Student: The target is the replication protein A 14 kDa subunit from Pomacea canaliculata: MNSNSSRHRINAALMPKYHGRQVCLLGKAKDVDPNGTYFTLTSSDGRDVRITLNEPLSEYVAGLTEVHGVVQGNSIICDNYVLFSEEASNKFDMVLYNQAVEMMEKAADYYIQGVEQE

The starting binder is this nanobody: QVQLQESGGGLVQAGGSLRLSCTASGRTSGIGVMGWFRQAPGKDREFVAAIIGGMILTDNAGSVKGRFTISRDNAKNTVYLQMNSLKPEDTAVYYCAALVVDGGNSANATEYWGQGTQVTVSS

Predicted complex (target, then binder):
Amino acid sequence: MNSNSSRHRINAALMPKYHGRQVCLLGKAKDVDPNGTYFTLTSSDGRDVRITLNEPLSEYVAGLTEVHGVVQGNSIICDNYVLFSEEASNKFDMVLYNQAVEMMEKAADYYIQGVEQE
Amino acid sequence: QVQLQESGGGLVQAGGSLRLSCTASGRTSGIGVMGWFRQAPGKDREFVAAIIGGMILTDNAGSVKGRFTISRDNAKNTVYLQMNSLKPEDTAVYYCAALVVDGGNSANATEYWGQGTQVTVSS
């Protein structure tokens, strides 16, 4: 198995770039399958993503949730997830978080352009 | 305009600790995010930790989980990265970054970067 444990923090718009790779997707969980085999995560950019679970959920999943998994098409095959408290979820500025995600992606582009601008 | 100044970097033995500081100056009232990134030789820049609207987000890379803690002094517009149990693999240039919100609209954030501070962990 590949030993690369690095996960790229992304939003839904970045998923095509990361197909087949390990990612971290933060969003708001909703529409949990009654059998606990999938749920929907509304990404920081407002797009809904299917989260598929390898084992049925054993707890209530809602609100701010961070999913770790592999991008598979338009969904993520979840390895694990982190639930945030209701208080954290209510205080969280998702729009600002989305800007931070895009900042990380643009940082690589800035370095290339910054060298040219010297 | 916002300026970011990192400090606290240096040479430290493995197992040791360092505390990095990043102080923002200028028009700081709109700072909505402050955080840390790092770039090791020959590797891509990676996210370490940030404070967003009162929430601390830390990268889930196993190498820093449980060892690094971000905190903020709002009165000084300063964030700290407490780095404990340092390993040679933590050797990198550490960059402070900020997102500054214009007019209270998070969609219009402008990003700022510090010049970086070198952290070297010797075995």

How does it sit?

Tutor: It lies along a largely helical surface. Numbering each chain sequentially, CDR2 residues I52, M55 and L57 cover a hydrophobic patch including target F84, F92 and Y97. Binder V33 and L99 meet target L96, while framework F37, F47 and W113 cover target M103 and M104. Binder S106 hydrogen-bonds to target D93. All structures and outcomes here are computed predictions, untested by experiment.

Student: What do G32→N in CDR1 and Y112→L in CDR3 do?

Tutor: The mutant ranks worse. The original residues only graze target L96 and M103, respectively, and the mutant cannot be placed reliably, so contacts don't explain it.

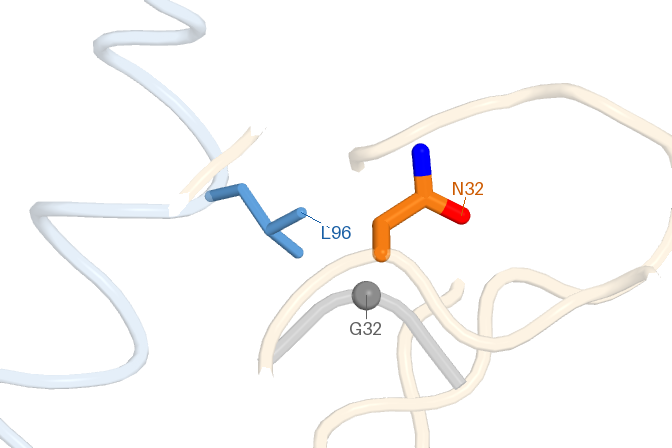
G32→N near target L96, with old side chains gray, new ones orange and target residues blue. Throughout, dashed lines are the polar contacts of just the one model drawn; the description keeps to bonds found in a majority of the models.

Student: And E111→D in CDR3?

Tutor: Predicted binding is stronger, making this the incumbent, the design that further changes build on. Aspartate keeps both the packing against target M103 and the salt bridge to target K106. Its shorter side chain may cost less flexibility on binding.

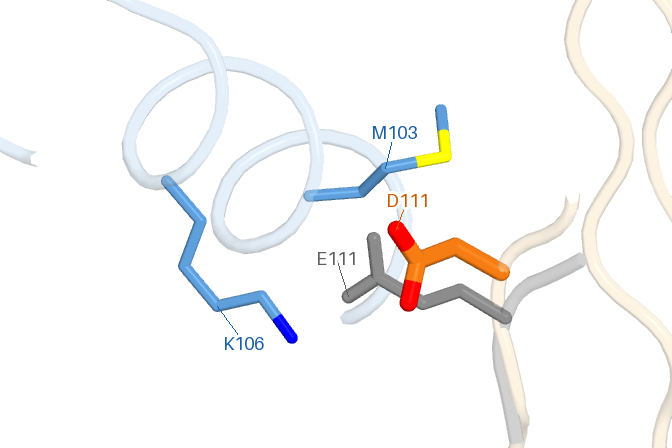
E111→D beside target M103 and K106.

Student: What about M55→Y in CDR2, with S106→Q and A109→R in CDR3?

Tutor: That ranks lower. Arginine trades target Q99 for a salt bridge with E102, but tyrosine loses target L64 and A88, and glutamine gives up the hydrogen bond to target D93. The losses may outweigh the new charge pair.

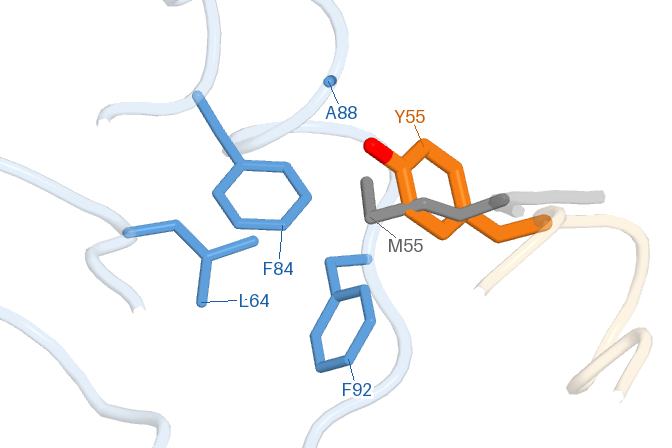
M55→Y with target L64, F84, A88 and F92.

Student: How do I52→H and L57→Y in CDR2 fare?

Tutor: Predicted affinity is lower. Histidine adds target F92, while tyrosine exchanges target F84 for R9. Both still touch target Y97, but their polar groups may suit this greasy patch less well.

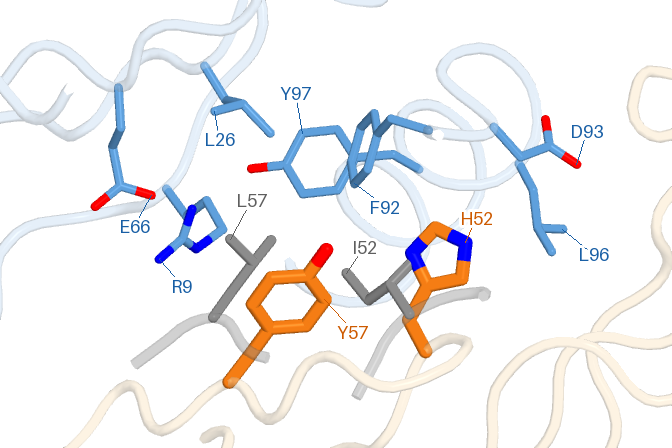
L57→Y and I52→H near target R9, F92, L96 and Y97.

Student: Suppose I52→P comes with S106→N and A107→L in CDR3?

Tutor: It ranks far worse, with no dependable pose. The original residues pack around target L96 and hydrogen-bond to target D93 and Q99. Proline might distort CDR2, but no change is isolated.

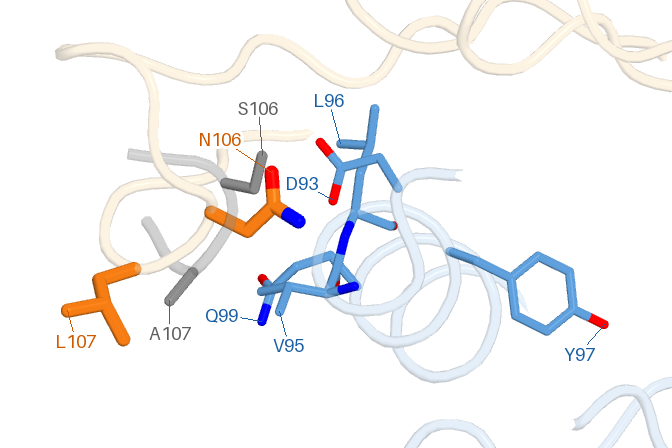
S106→N and A107→L overlaid on the incumbent's pose, near target D93, L96 and Q99.

Student: And A109→L alone?

Tutor: This is computed to be strongly unfavorable. Alanine rests against target Q99, whereas leucine leaves the binder's placement uncertain. Perhaps its longer side chain doesn't fit.

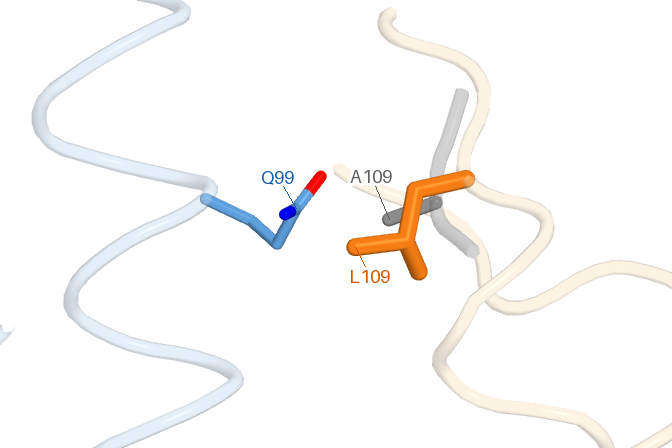
A109→L overlaid on the incumbent's pose, beside target Q99.

Student: What happens with I52→L and M55→F?

Tutor: Predicted binding is much stronger, and both are carried forward. Leucine retains target L96 and Y97; phenylalanine retains target F84, A88 and F92 but leaves L64. The binder shifts, gaining a hydrogen bond from its T58 backbone to target R9 and losing the salt bridge to target K106. Reshaping CDR2 while keeping it nonpolar plausibly improves the fit, though neither change earns sole credit.

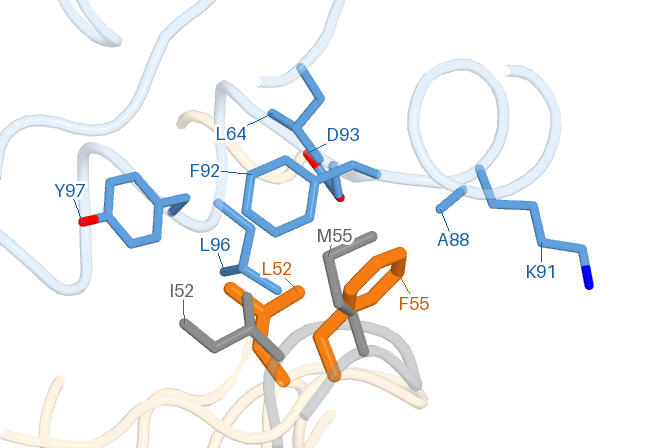
M55→F and I52→L with target A88, F92, L96 and Y97.

Student: What of V33→T in CDR1, with F55→G and D59→F in CDR2?

Tutor: The mutant ranks far lower and has no trustworthy pose. Glycine removes the ring that covers target F92, and threonine adds polarity where valine meets target L96; either could hurt. Binder D59 only brushes target R7 in the incumbent.

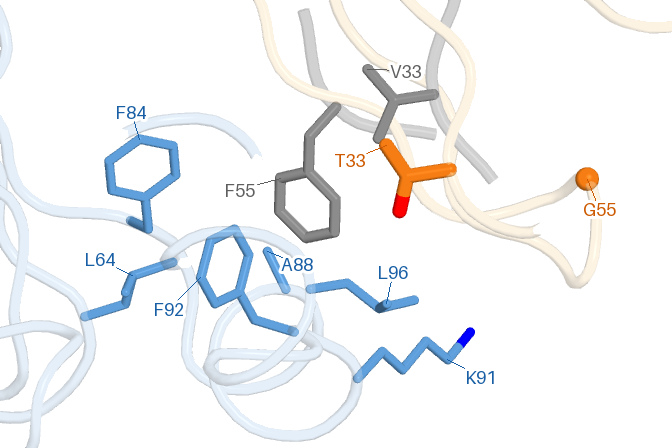
V33→T and F55→G near target F84, A88, F92 and L96.

Student: And G32→E with A109→V?

Tutor: Predicted affinity is much lower. Glutamate presses on target L96, which glycine hardly reaches, and valine keeps target Q99. The pose moves, and binder V101 loses target L96. A charge beside that leucine may be costly.

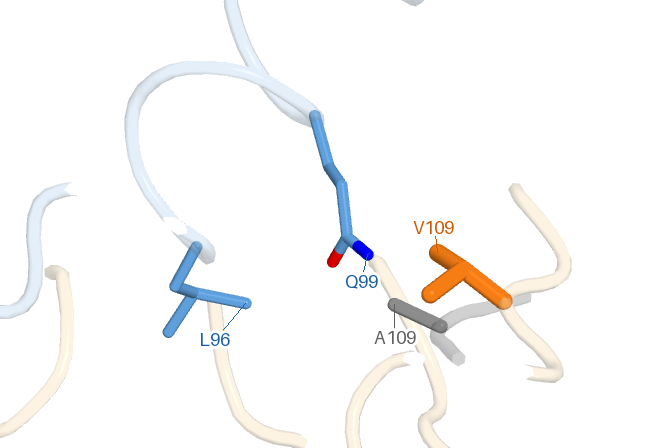
A109→V beside target L96 and Q99.

Student: How about G32→A, L57→Y and, in CDR3, L99→Q?

Tutor: Together they rank far worse, without a reliable pose. In the incumbent, L57 meets target Y97, and L99 lies against target Q99, A100 and M103. Making that central leucine polar could be damaging, but the other changes may contribute.

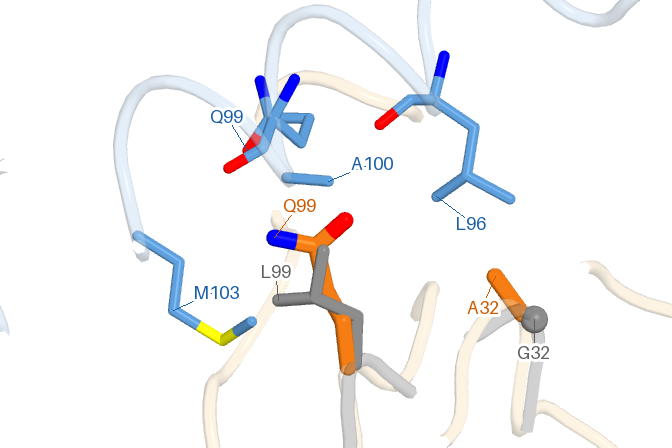
L99→Q and G32→A overlaid on the incumbent's pose, near target L96, Q99, A100 and M103.

Student: What does S106→Q do by itself?

Tutor: Predicted binding is much weaker. Glutamine still hydrogen-bonds to target D93 and touches V95, but loses target L96. Serine's small size seems to matter alongside its hydrogen bond.

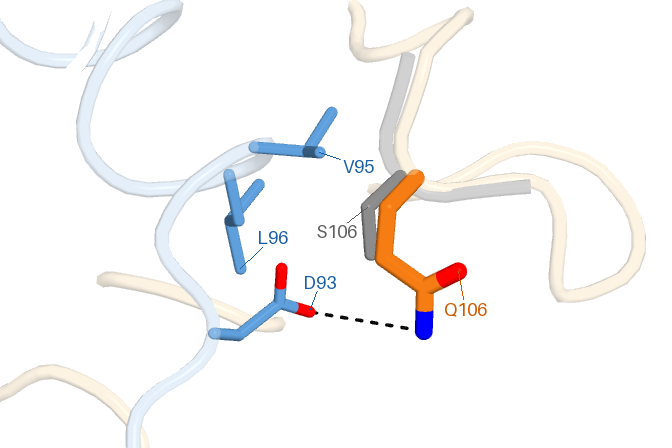
S106→Q with target D93, V95 and L96.

Student: And V33→M, D59→T and, in CDR3, V101→M?

Tutor: This mutant ranks higher and becomes the incumbent. Binder M33 reaches target A100 and M103 instead of L96. Binder M101 keeps target L96, and T59, like the aspartate, only skims target R7. Methionine's reach may fill space along the helix, though the changes aren't separated.

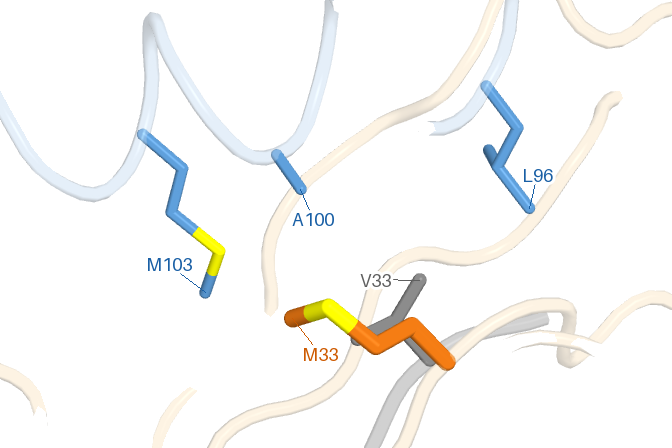
V33→M with target L96, A100 and M103.

Student: What about A109→V on its own?

Tutor: Predicted affinity is essentially unchanged, so alanine stays. Valine sits more firmly against target Q99, while binder D111 loses target M103. This tolerance points to G32→E in the earlier pair, although the background differs.

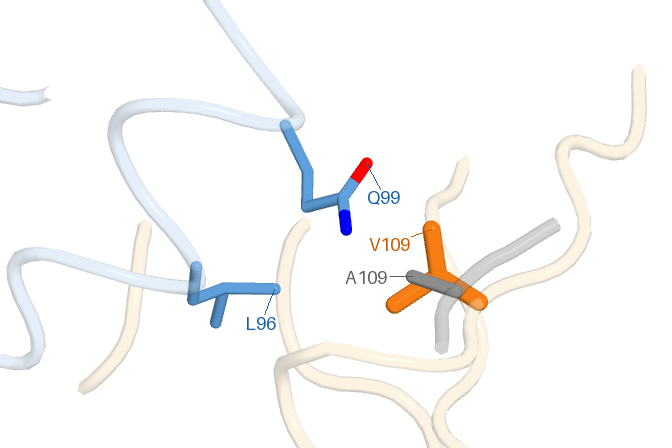
A109→V near target L96 and Q99.

Student: And L99→I together with A109→V?

Tutor: The pair is computed to be highly unfavorable. Isoleucine keeps leucine's partners and valine meets target Q99, but binder S106 loses target D93 and L96. Since valine alone is neutral, isoleucine's branching near the backbone may disturb CDR3, alone or jointly with valine.

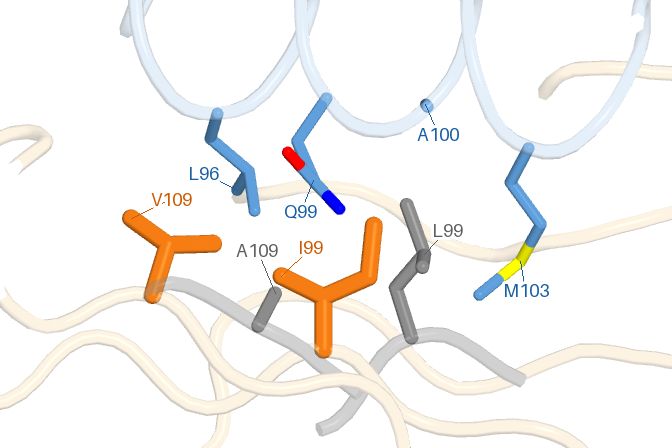
L99→I and A109→V with target L96, Q99, A100 and M103.

Student: How do F55→I and T59→D compare?

Tutor: They rank worse. Isoleucine keeps target A88 and F92 but swaps K91 for F84, and aspartate has no lasting contact. The flat ring may fit better, though losing threonine could also matter.

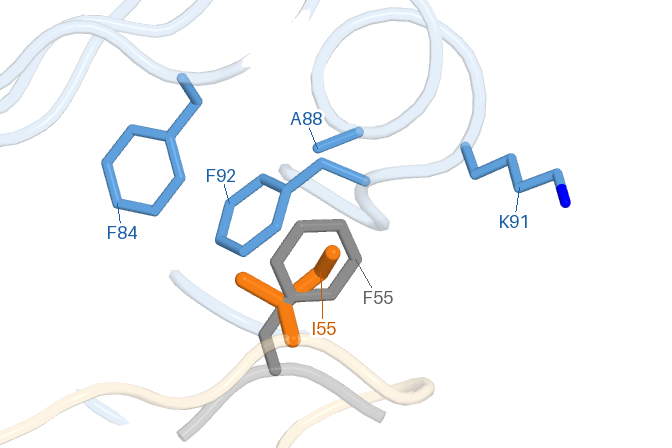
F55→I with target F84, A88, K91 and F92.

Student: What about D102→E in CDR3 with A109→V?

Tutor: It ranks about level, and the incumbent stays. Neither acidic residue engages the target consistently, and valine again rests on target Q99.

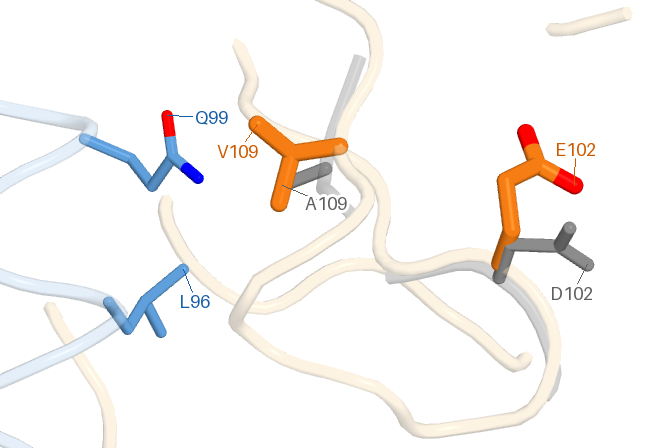
A109→V and D102→E, with target L96 and Q99.

Student: And A97→V with M101→H, both in CDR3?

Tutor: Predicted binding is far weaker. Valine meets target M103 more fully than alanine, but histidine only grazes target D93 and L96, losing methionine's packing. Framework contacts with target A107 and A108 also disappear. Crowding by valine or histidine's polarity could be responsible.

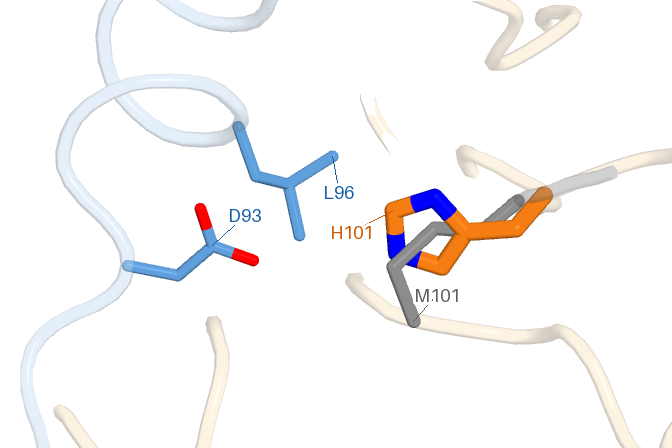
M101→H near target D93 and L96.

Student: Which design is best overall?

Tutor: The one carrying V33→M, I52→L, M55→F, D59→T, V101→M and E111→D, which ranks far better than the start and has a confidently predicted interface: QVQLQESGGGLVQAGGSLRLSCTASGRTSGIGMMGWFRQAPGKDREFVAAILGGFILTTNAGSVKGRFTISRDNAKNTVYLQMNSLKPEDTAVYYCAALVMDGGNSANATDYWGQGTQVTVSS

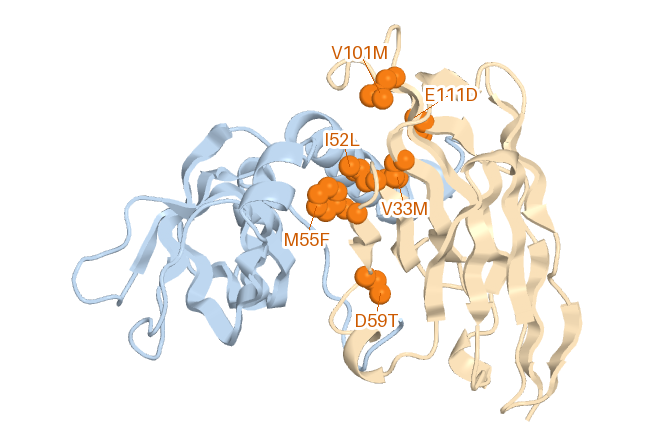
The final complex, target pale blue and binder pale orange, with changed side chains as orange spheres.

Student: So what does this target want?

Tutor: The predictions favor closely fitted nonpolar side chains. Binder L52, F55 and L57 cover the patch around target F92 and Y97. Binder M33, L99 and M101 follow the target helix from L96 to M103, and framework F37, F47 and W113 extend that cover through target M104 and A107.

Among polar binder residues, they favor small S106 facing target D93 and aspartate over glutamate at 111, with the T58 backbone bonding to target R9. Binder position 109 tolerates alanine or valine in the final design.

They disfavor glutamine at binder 106 and leucine at 109. Less certainly, because those changes come in combinations, they argue against replacing binder G32 or L99, or adding polarity at 33, 52, 55, 57 or 101.